# Side-chain replacements in a minibinder for a putative phosphoribosyl transferase

The target, a putative phosphoribosyl transferase from Rhodobacterales: MTVRPLMFQDRADAGRRLAAALPPLDAANAVVVALPRGGIPVAAEICATHGVPLDLVLVRKIGAPGQPELAIGAVTDGSVPQVIVNEAIARQFGLSADKVRGMGQTLLPEIERRRQSYLSGRDPLALQGKTVVVVDDGVATGATLQASLTALKARKPGRVIVAIPVGPHDIADRLHSLADQVICLSDLTYFGAVGGAYVSFPQVDDATVRAAFDRFAPPRAG

The starting design, a 65-residue minibinder: MSKREEAEEKFIRELIRILREARERGGKGNREVIRKLMELYDRFKDQLSDEMKFDFFLVLAEFAN

Computed backbone of the complex, before any changes:
């Protein structure tokens, strides 16, 4: 008899179950960071349960000339937005680190517009030394999650916990160098796709995202 | 040239080759491309800088949809 994997009614249900599985969190020393948009309703339930503020992570790829699928760097948001350059790949394309940084700088206004849209001008939280709980609504390959975790290392969190409702059975092994703890409630292989683990899995609109930040965003800097 | 730099140059050449082959297929066979990318990554991951791993994950995300 095969044990049935855990299914979720919706993202809020998944978030409540993740909140129950997480260790106690201290609002003064913890932040929930969601991958937008799908991670936001999951993260909101964790914030509600633990009394912890909500932020998000935004990453934009800098594509190689003529090969846009190949990244030569990326731009991340945060209290100090950063342009990350892969100098080894940049050299293969005849680009200096300064040139790639310049290409990345052109993406900052878009990241800022997206952040303002979701956060209504609220500043991102400082993550240095804090427990950061990184949340998405599910993980298939883990590529976007791994990129986001790598980008978050520059913000020097004290501890990183990944909390996802569904993912590959080996996701903790894949993330061992990027996260101190991985909580994954259900095995993706039973569902074929992330959405298959959910009874209701509608697209998350911008209004839903903004409502979550209205409730759980960090206080504005004074 | 350091051993890490030599490993990364070889990784980049193989990565570009896989991506070229994927482009020639017109985007079909994404599961096969992901498999090849993960096999390449597993061979090199202990020799890759954080920056190279980051770029690799961004590349992989393009095919995972």
């Amino acid at each position: 008899m095969t044990v049935r994997p855990l299914m979720f009614q919706d993202r809020a249900d998944a978030g409540r179950r993740l909140a129950a599985a997480l260790p106690p969190l201290d609002a003064a020393n913890a932040v929930v960071v969601a991958l937008p948009r799908g991670g936001i309703p999951v993260a909101a339930e964790i914030c509600a349960t633990h009394g912890v503020p909500l932020d998000l992570v935004l990453v934009r790829k800098i594509g190689a000339p003529g090969q846009p699928e190949l990244a030569i760097g990326a731009v991340t948001d945060g209290s100090v937005p950063q342009v990350i350059v892969n100098e080894a790949i940049a050299r293969q394309f005849g680009l200096s680190a300064d040139k790639v940084r310049g290409m990345g700088q052109t993406l900052l206004p878009e990241i800022e517009r997206r952040r303002q849209s979701y956060l209504s001008g609220r500043d991102p939280l400082a993550l240095q030394g804090k427990t950061v709980v990184v949340v998405d609504d599910g993980v298939a390959t883990g590529a976007t999650l791994q990129a986001s975790l790598t980008a978050l290392k520059a913000r020097k969190p004290g501890r990183v916990i990944v909390a996802i409702p569904v993912g590959p059975h080996d996701i903790a092994d894949r993330l061992h160098s990027l996260a101190d703890q991985v909580i994954c409630l259900s095995d993706l292989t039973y569902f074929g796709a992330v959405g298959g683990a959910y009874v209701s899995f509608p697209q998350v609109d911008d209004a839903t995202v903004r409502a979550a930040f209205d409730r759980f965003a960090p206080p504005r800097a004074g | 040239m350091s051993k890490r730099e030599e490993a990364e140059e070889k990784f980049i050449r193989e990565l570009i080759r896989i991506l070229r082959e994927a482009r020639e297929r017109g985007g079909k066979g994404n599961r096969e491309v992901i498999r090849k990318l993960m096999e390449l990554y597993d061979r090199f991951k202990d020799q890759l800088s954080d920056e190279m791993k980051f770029d690799f994950f961004l590349v992989l995300a393009e095919f995972a949809n």

The target site comprises a loop from G66 to A71, strands carrying K61, I72 to A74 and I84 to N86, and helices carrying I89 to F93 and A143 to K153. All structures and binding outcomes here come from computation, not measurement. The starting design, which has no reliably predicted placement on the target, is the first working design.

## Trial 1

Is binding better after replacing A with V at position 61, in the binder's third helix?

Result: Not better; predicted binding is about unchanged. The binder finds no dependable pose with either residue, so there are no contacts to interpret. A61 stays.

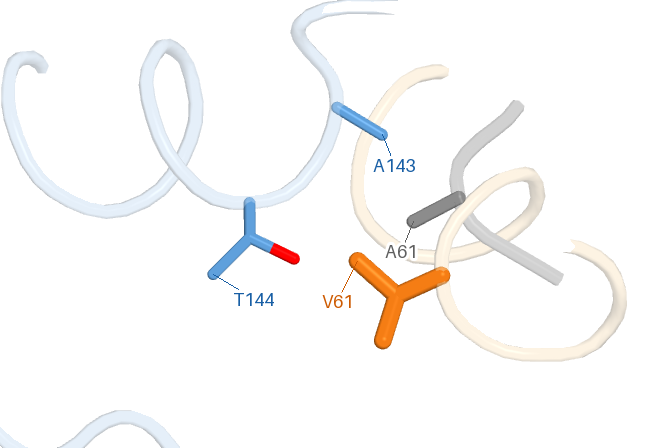
A to V at position 61 beside target A143 and T144, with the old side chain gray, the new one orange and target residues blue. Dashes in these pictures mark polar contacts in a single prediction; the discussion ignores those that don't recur across predictions.

## Trial 2

How does V to T at position 59, in the third helix, affect recognition of the target?

Result: Predicted recognition improves greatly. The binder now has a defined pose, with T59 resting against target L70 and hydrogen-bonding to the backbone of target A71. T resembles V in shape but swaps a methyl for a hydroxyl, which plausibly anchors the helix to this loop. T59 joins the working design.

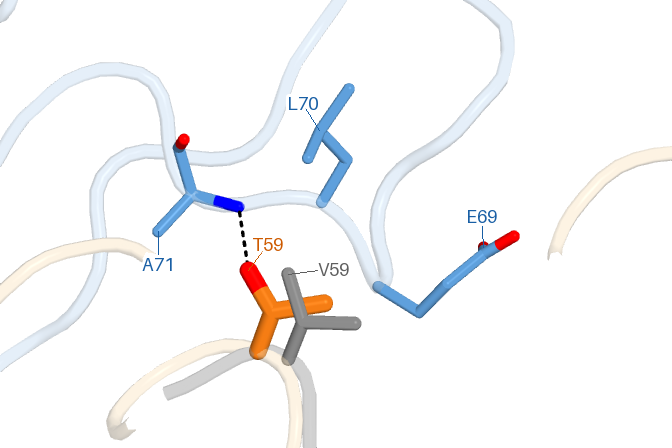
V to T at position 59, with target E69, L70 and A71.

## Trial 3

Would N to G at position 65, the binder's C-terminal residue, make it better?

Result: Probably not; the prediction looks about the same. Neither residue keeps a consistent contact with the target, so removing the side chain appears to cost little. N65 stays.

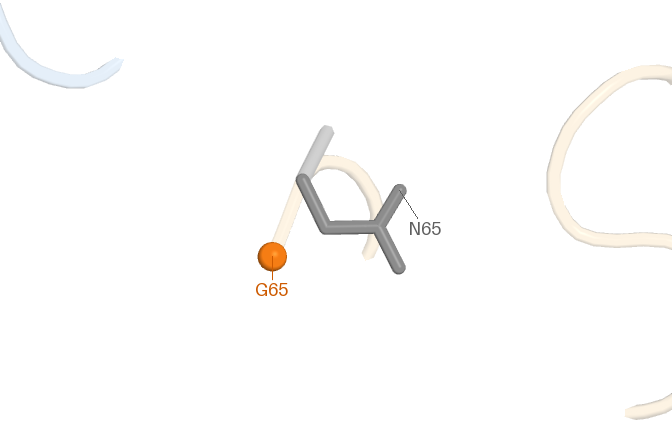
N to G at position 65, with no target residue near enough to draw.

## Trial 4

Does E to I at position 62, in the third helix, weaken or strengthen association?

Result: It sharply weakens the predicted association. E62 lies against target K61 and E69 and forms a salt bridge with K61. With I, the binder's placement becomes uncertain again. A hydrocarbon side chain cannot pair with the lysine's charge, which likely explains the loss. E62 stays.

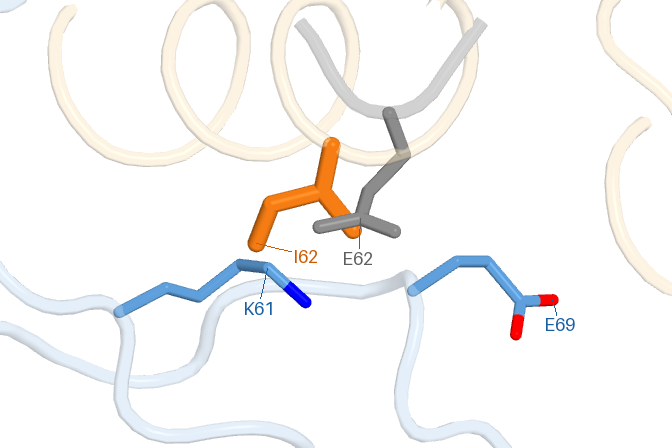
E to I at position 62, overlaid on the earlier design's pose, with target K61 and E69.

## Trial 5

Is binding better after F to S at position 54, in the third helix?

Result: Not better; computed binding is about level. The F54 ring nestles among target V59, A74, I84, A147, T150 and A151, whereas S reaches only T150. The contacts do not explain why losing so much packing is tolerated. F54 stays.

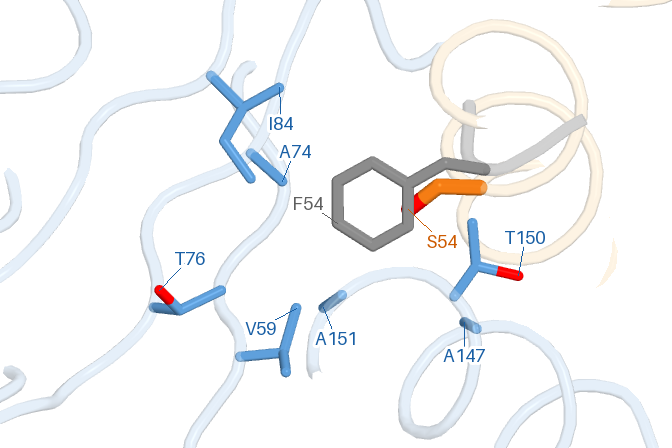
F to S at position 54, with target V59, A74, I84, A147, T150 and A151.

## Trial 6

What does F to W at position 57, in the third helix, do to recognition?

Result: Modelled recognition improves. F57 touches target Q146 and A147; W57 touches A143 and Q146 and hydrogen-bonds to Q146. The broader ring and its NH donor may suit this partly polar helix face. Elsewhere, binder D55 gains contact with target I72 and I89, while binder D50 loses its salt bridge to target K153, so the benefit may not be wholly local. W57 is carried forward.

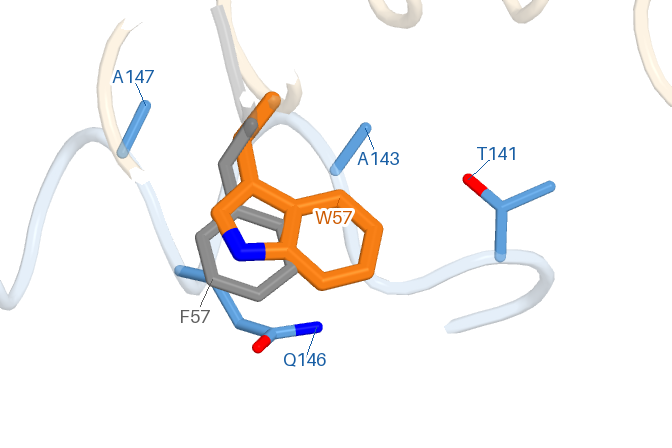
F to W at position 57, with target T141, A143, Q146 and A147.

## Trial 7

Would L to V at position 58, in the third helix, make the binder better?

Result: Probably not; it is predicted to perform much the same. L58 meets target A71 and A147, while V meets K61, A71 and A74. Binder A61 gains contact with target A143 and T144, but binder D55 loses its contact with target I72 and its hydrogen bond to N86, and binder E62 leaves target E69. These shifts may cancel. L58 stays.

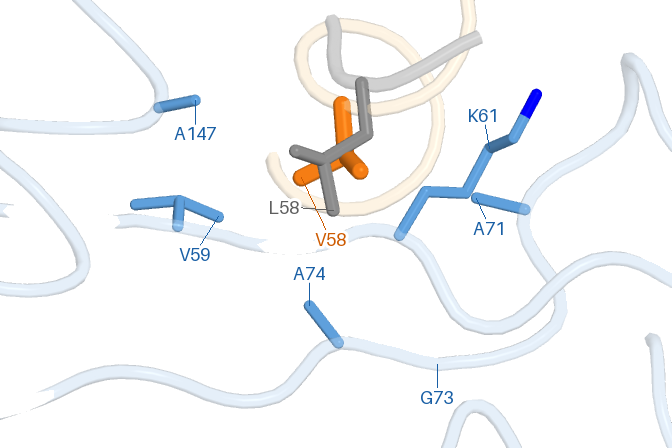
L to V at position 58, with target K61, A71, A74 and A147.

## Trial 8

Does D to M at position 55, in the third helix, weaken or strengthen association?

Result: It strengthens the predicted association greatly. D55 sits against target A71, I72, N86 and I89, hydrogen-bonding to N86. M gives up that bond but keeps those neighbours and also reaches G73. A flexible, nonpolar chain probably fits this largely hydrophobic patch better than a carboxylate, which is costly to strip of water. Binder E51 also settles against target I84 and N86, bonding to N86 through its side chain instead of its backbone, while binder M52 leaves N86. M55 joins the working design.

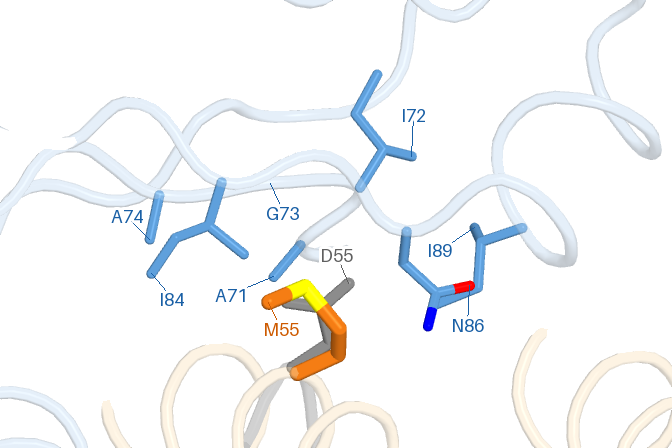
D to M at position 55, with target A71, I72, G73, N86 and I89.

## Trial 9

With W57 and M55 in place, is binding better after N to G at the binder's terminal position 65?

Result: Not better; again the prediction hardly moves. Neither N nor G engages the target steadily. N65 stays.

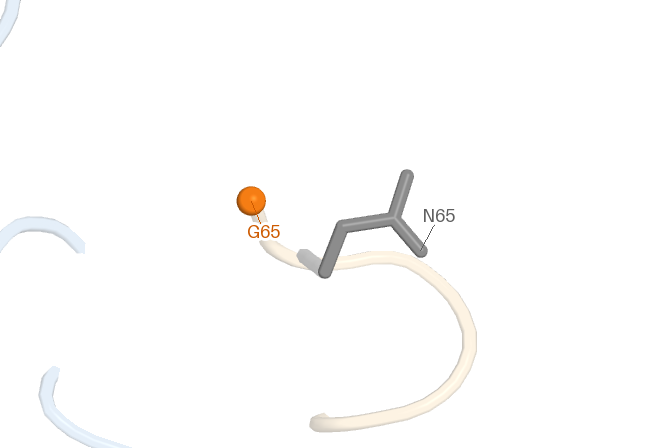
N to G at position 65, with no target residue within drawing range.

## Trial 10

How does R to K at position 13, in the binder's first helix, affect recognition?

Result: Predicted recognition looks essentially the same. R13 only grazes target Q92, while K rests against it, and binder A61 picks up target A143. Both side chains are long and positive, so they may be interchangeable here. R13 stays.

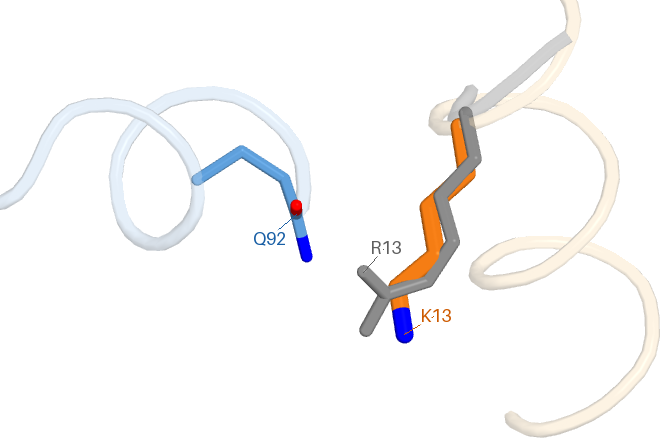
R to K at position 13, with target Q92.

## Trial 11

Would K to A at position 10, in the first helix, make the binder better?

Result: Probably not; computed binding looks unchanged. Neither residue has a lasting target contact, so this charge seems to matter little to the interface. K10 stays.

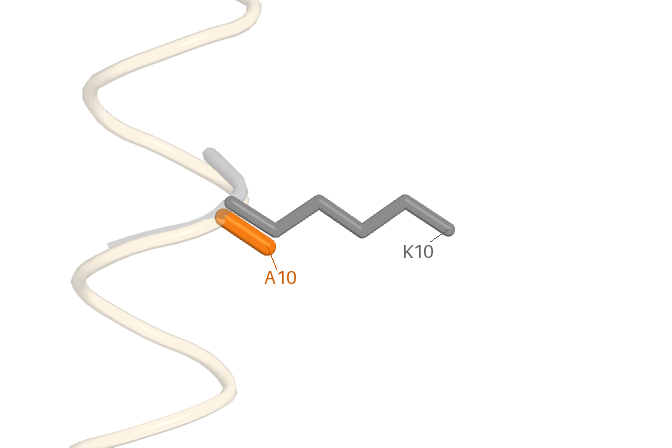
K to A at position 10, with no target residue close enough to show.

## Trial 12

Does M to V at position 55, in the third helix, weaken or strengthen association?

Result: It weakens the predicted association. V keeps target A71, N86 and I89 but loses the contacts M makes with I72 and G73. Binder E51 and L58 also lose target I84 and K61, respectively, though binder M52 regains N86. Taken with D, this suggests that the position needs reach as well as nonpolar character. M55 stays.

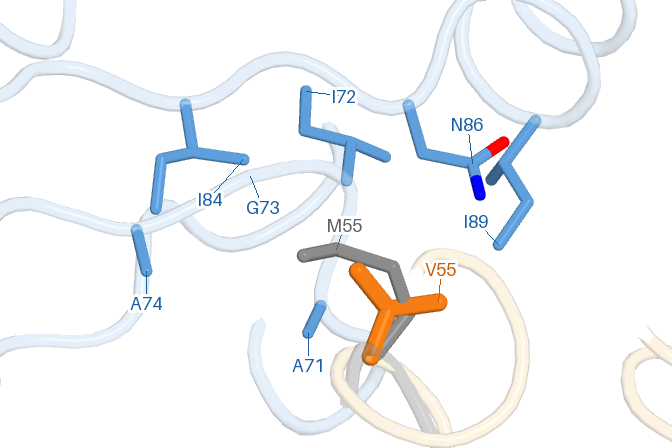
M to V at position 55, with target A71, I72, G73, N86 and I89.

## Trial 13

Is binding better after F to Y at position 56, in the third helix?

Result: Not better; modelled binding is about the same. Neither ring holds a contact with the target, so the added hydroxyl has no evident partner there. Binder A61 gains target A143, to no apparent benefit. F56 stays.

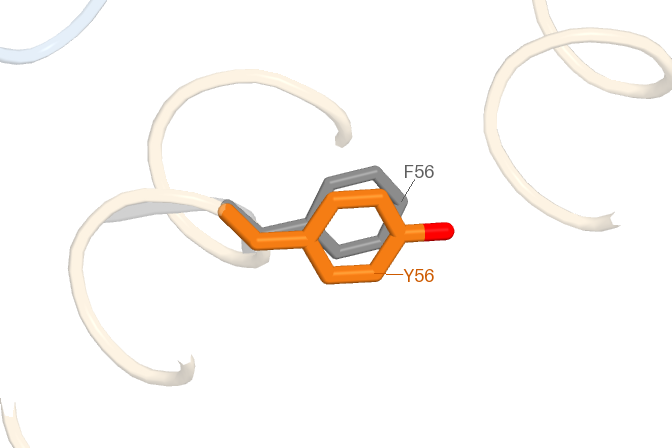
F to Y at position 56, with no target residue near enough to draw.

## Trial 14

What does E to Q at position 51, in the third helix, do to recognition?

Result: Recognition is predicted to stay essentially the same. Both residues lie against target I84 and N86 and hydrogen-bond to N86. Q adds a bond to the backbone of target V85, while binder L58 loses target K61. The negative charge appears dispensable. E51 stays.

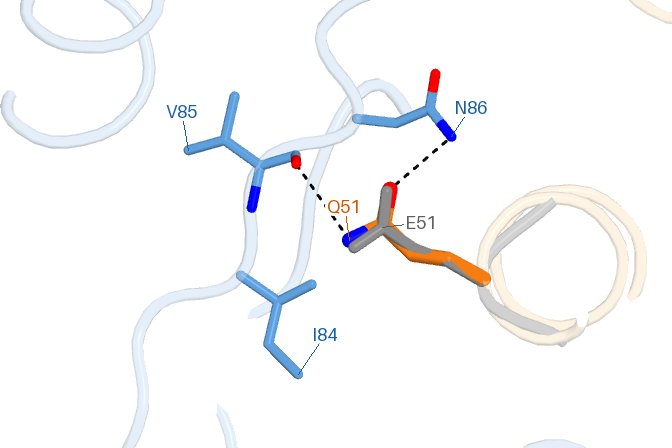
E to Q at position 51, with target I84, V85 and N86.

## Trial 15

Would I to T at position 16, in the first helix, make the binder better?

Result: Probably not; the prediction is about level. I16 touches target L70, Q92 and F93. With T, these contacts give way to a hydrogen bond from the binder's backbone to target Q67, and binder F54 loses target I84. The contacts leave it unclear why the lost packing costs so little. I16 stays.

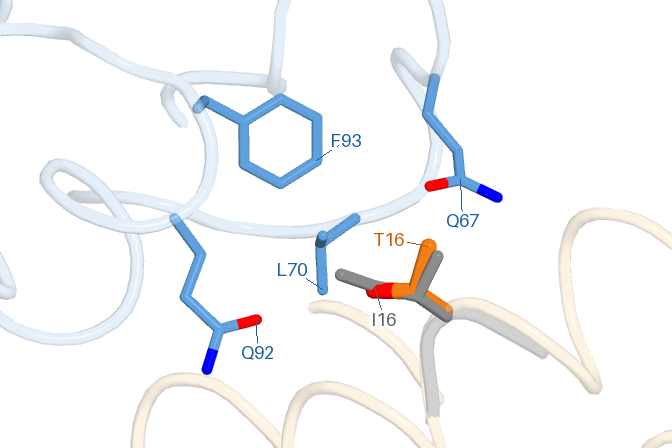
I to T at position 16, with target Q67, L70, Q92 and F93.

## What this target wants from a binder

The best design comes from trial 8 and carries V to T at position 59, F to W at position 57 and D to M at position 55. It has a confidently modelled interface and is predicted to bind far better than the start.

Its sequence: MSKREEAEEKFIRELIRILREARERGGKGNREVIRKLMELYDRFKDQLSDEMKFMFWLTLAEFAN

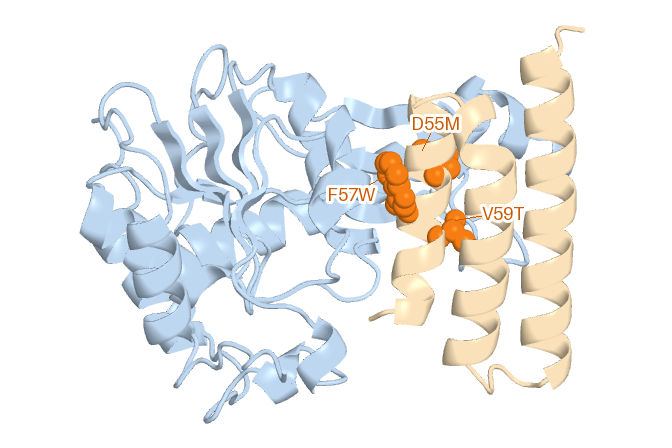
The final complex, with the target pale blue, the binder pale orange and side chains that differ from the start as orange spheres.

The binder's third helix carries most of the interface. The predictions favor a small hydroxyl-bearing residue at position 59 for the backbone of target A71, an acidic residue at 62 for target K61, and a long, flexible, nonpolar residue at 55 for the patch around target I72, G73 and I89. At 57 they favor W, which in the final model lies against target A143, Q146, A147 and L178. Its hydrogen bond to Q146 is absent there, so ring size may matter more.

Binder I12, L15, I16 and L19 add packing from the first helix. Binder R23 pairs with target E69, and binder D50 again pairs with target K153, but neither position is tested. The replacements tried at binder positions 51, 54, 58 and 16 are tolerated despite their contacts, and those at 10, 13, 56 and 65 make little difference. The predictions argue against V at 59, the hydrophobic I at 62, and either the charged D or the short, branched V at 55.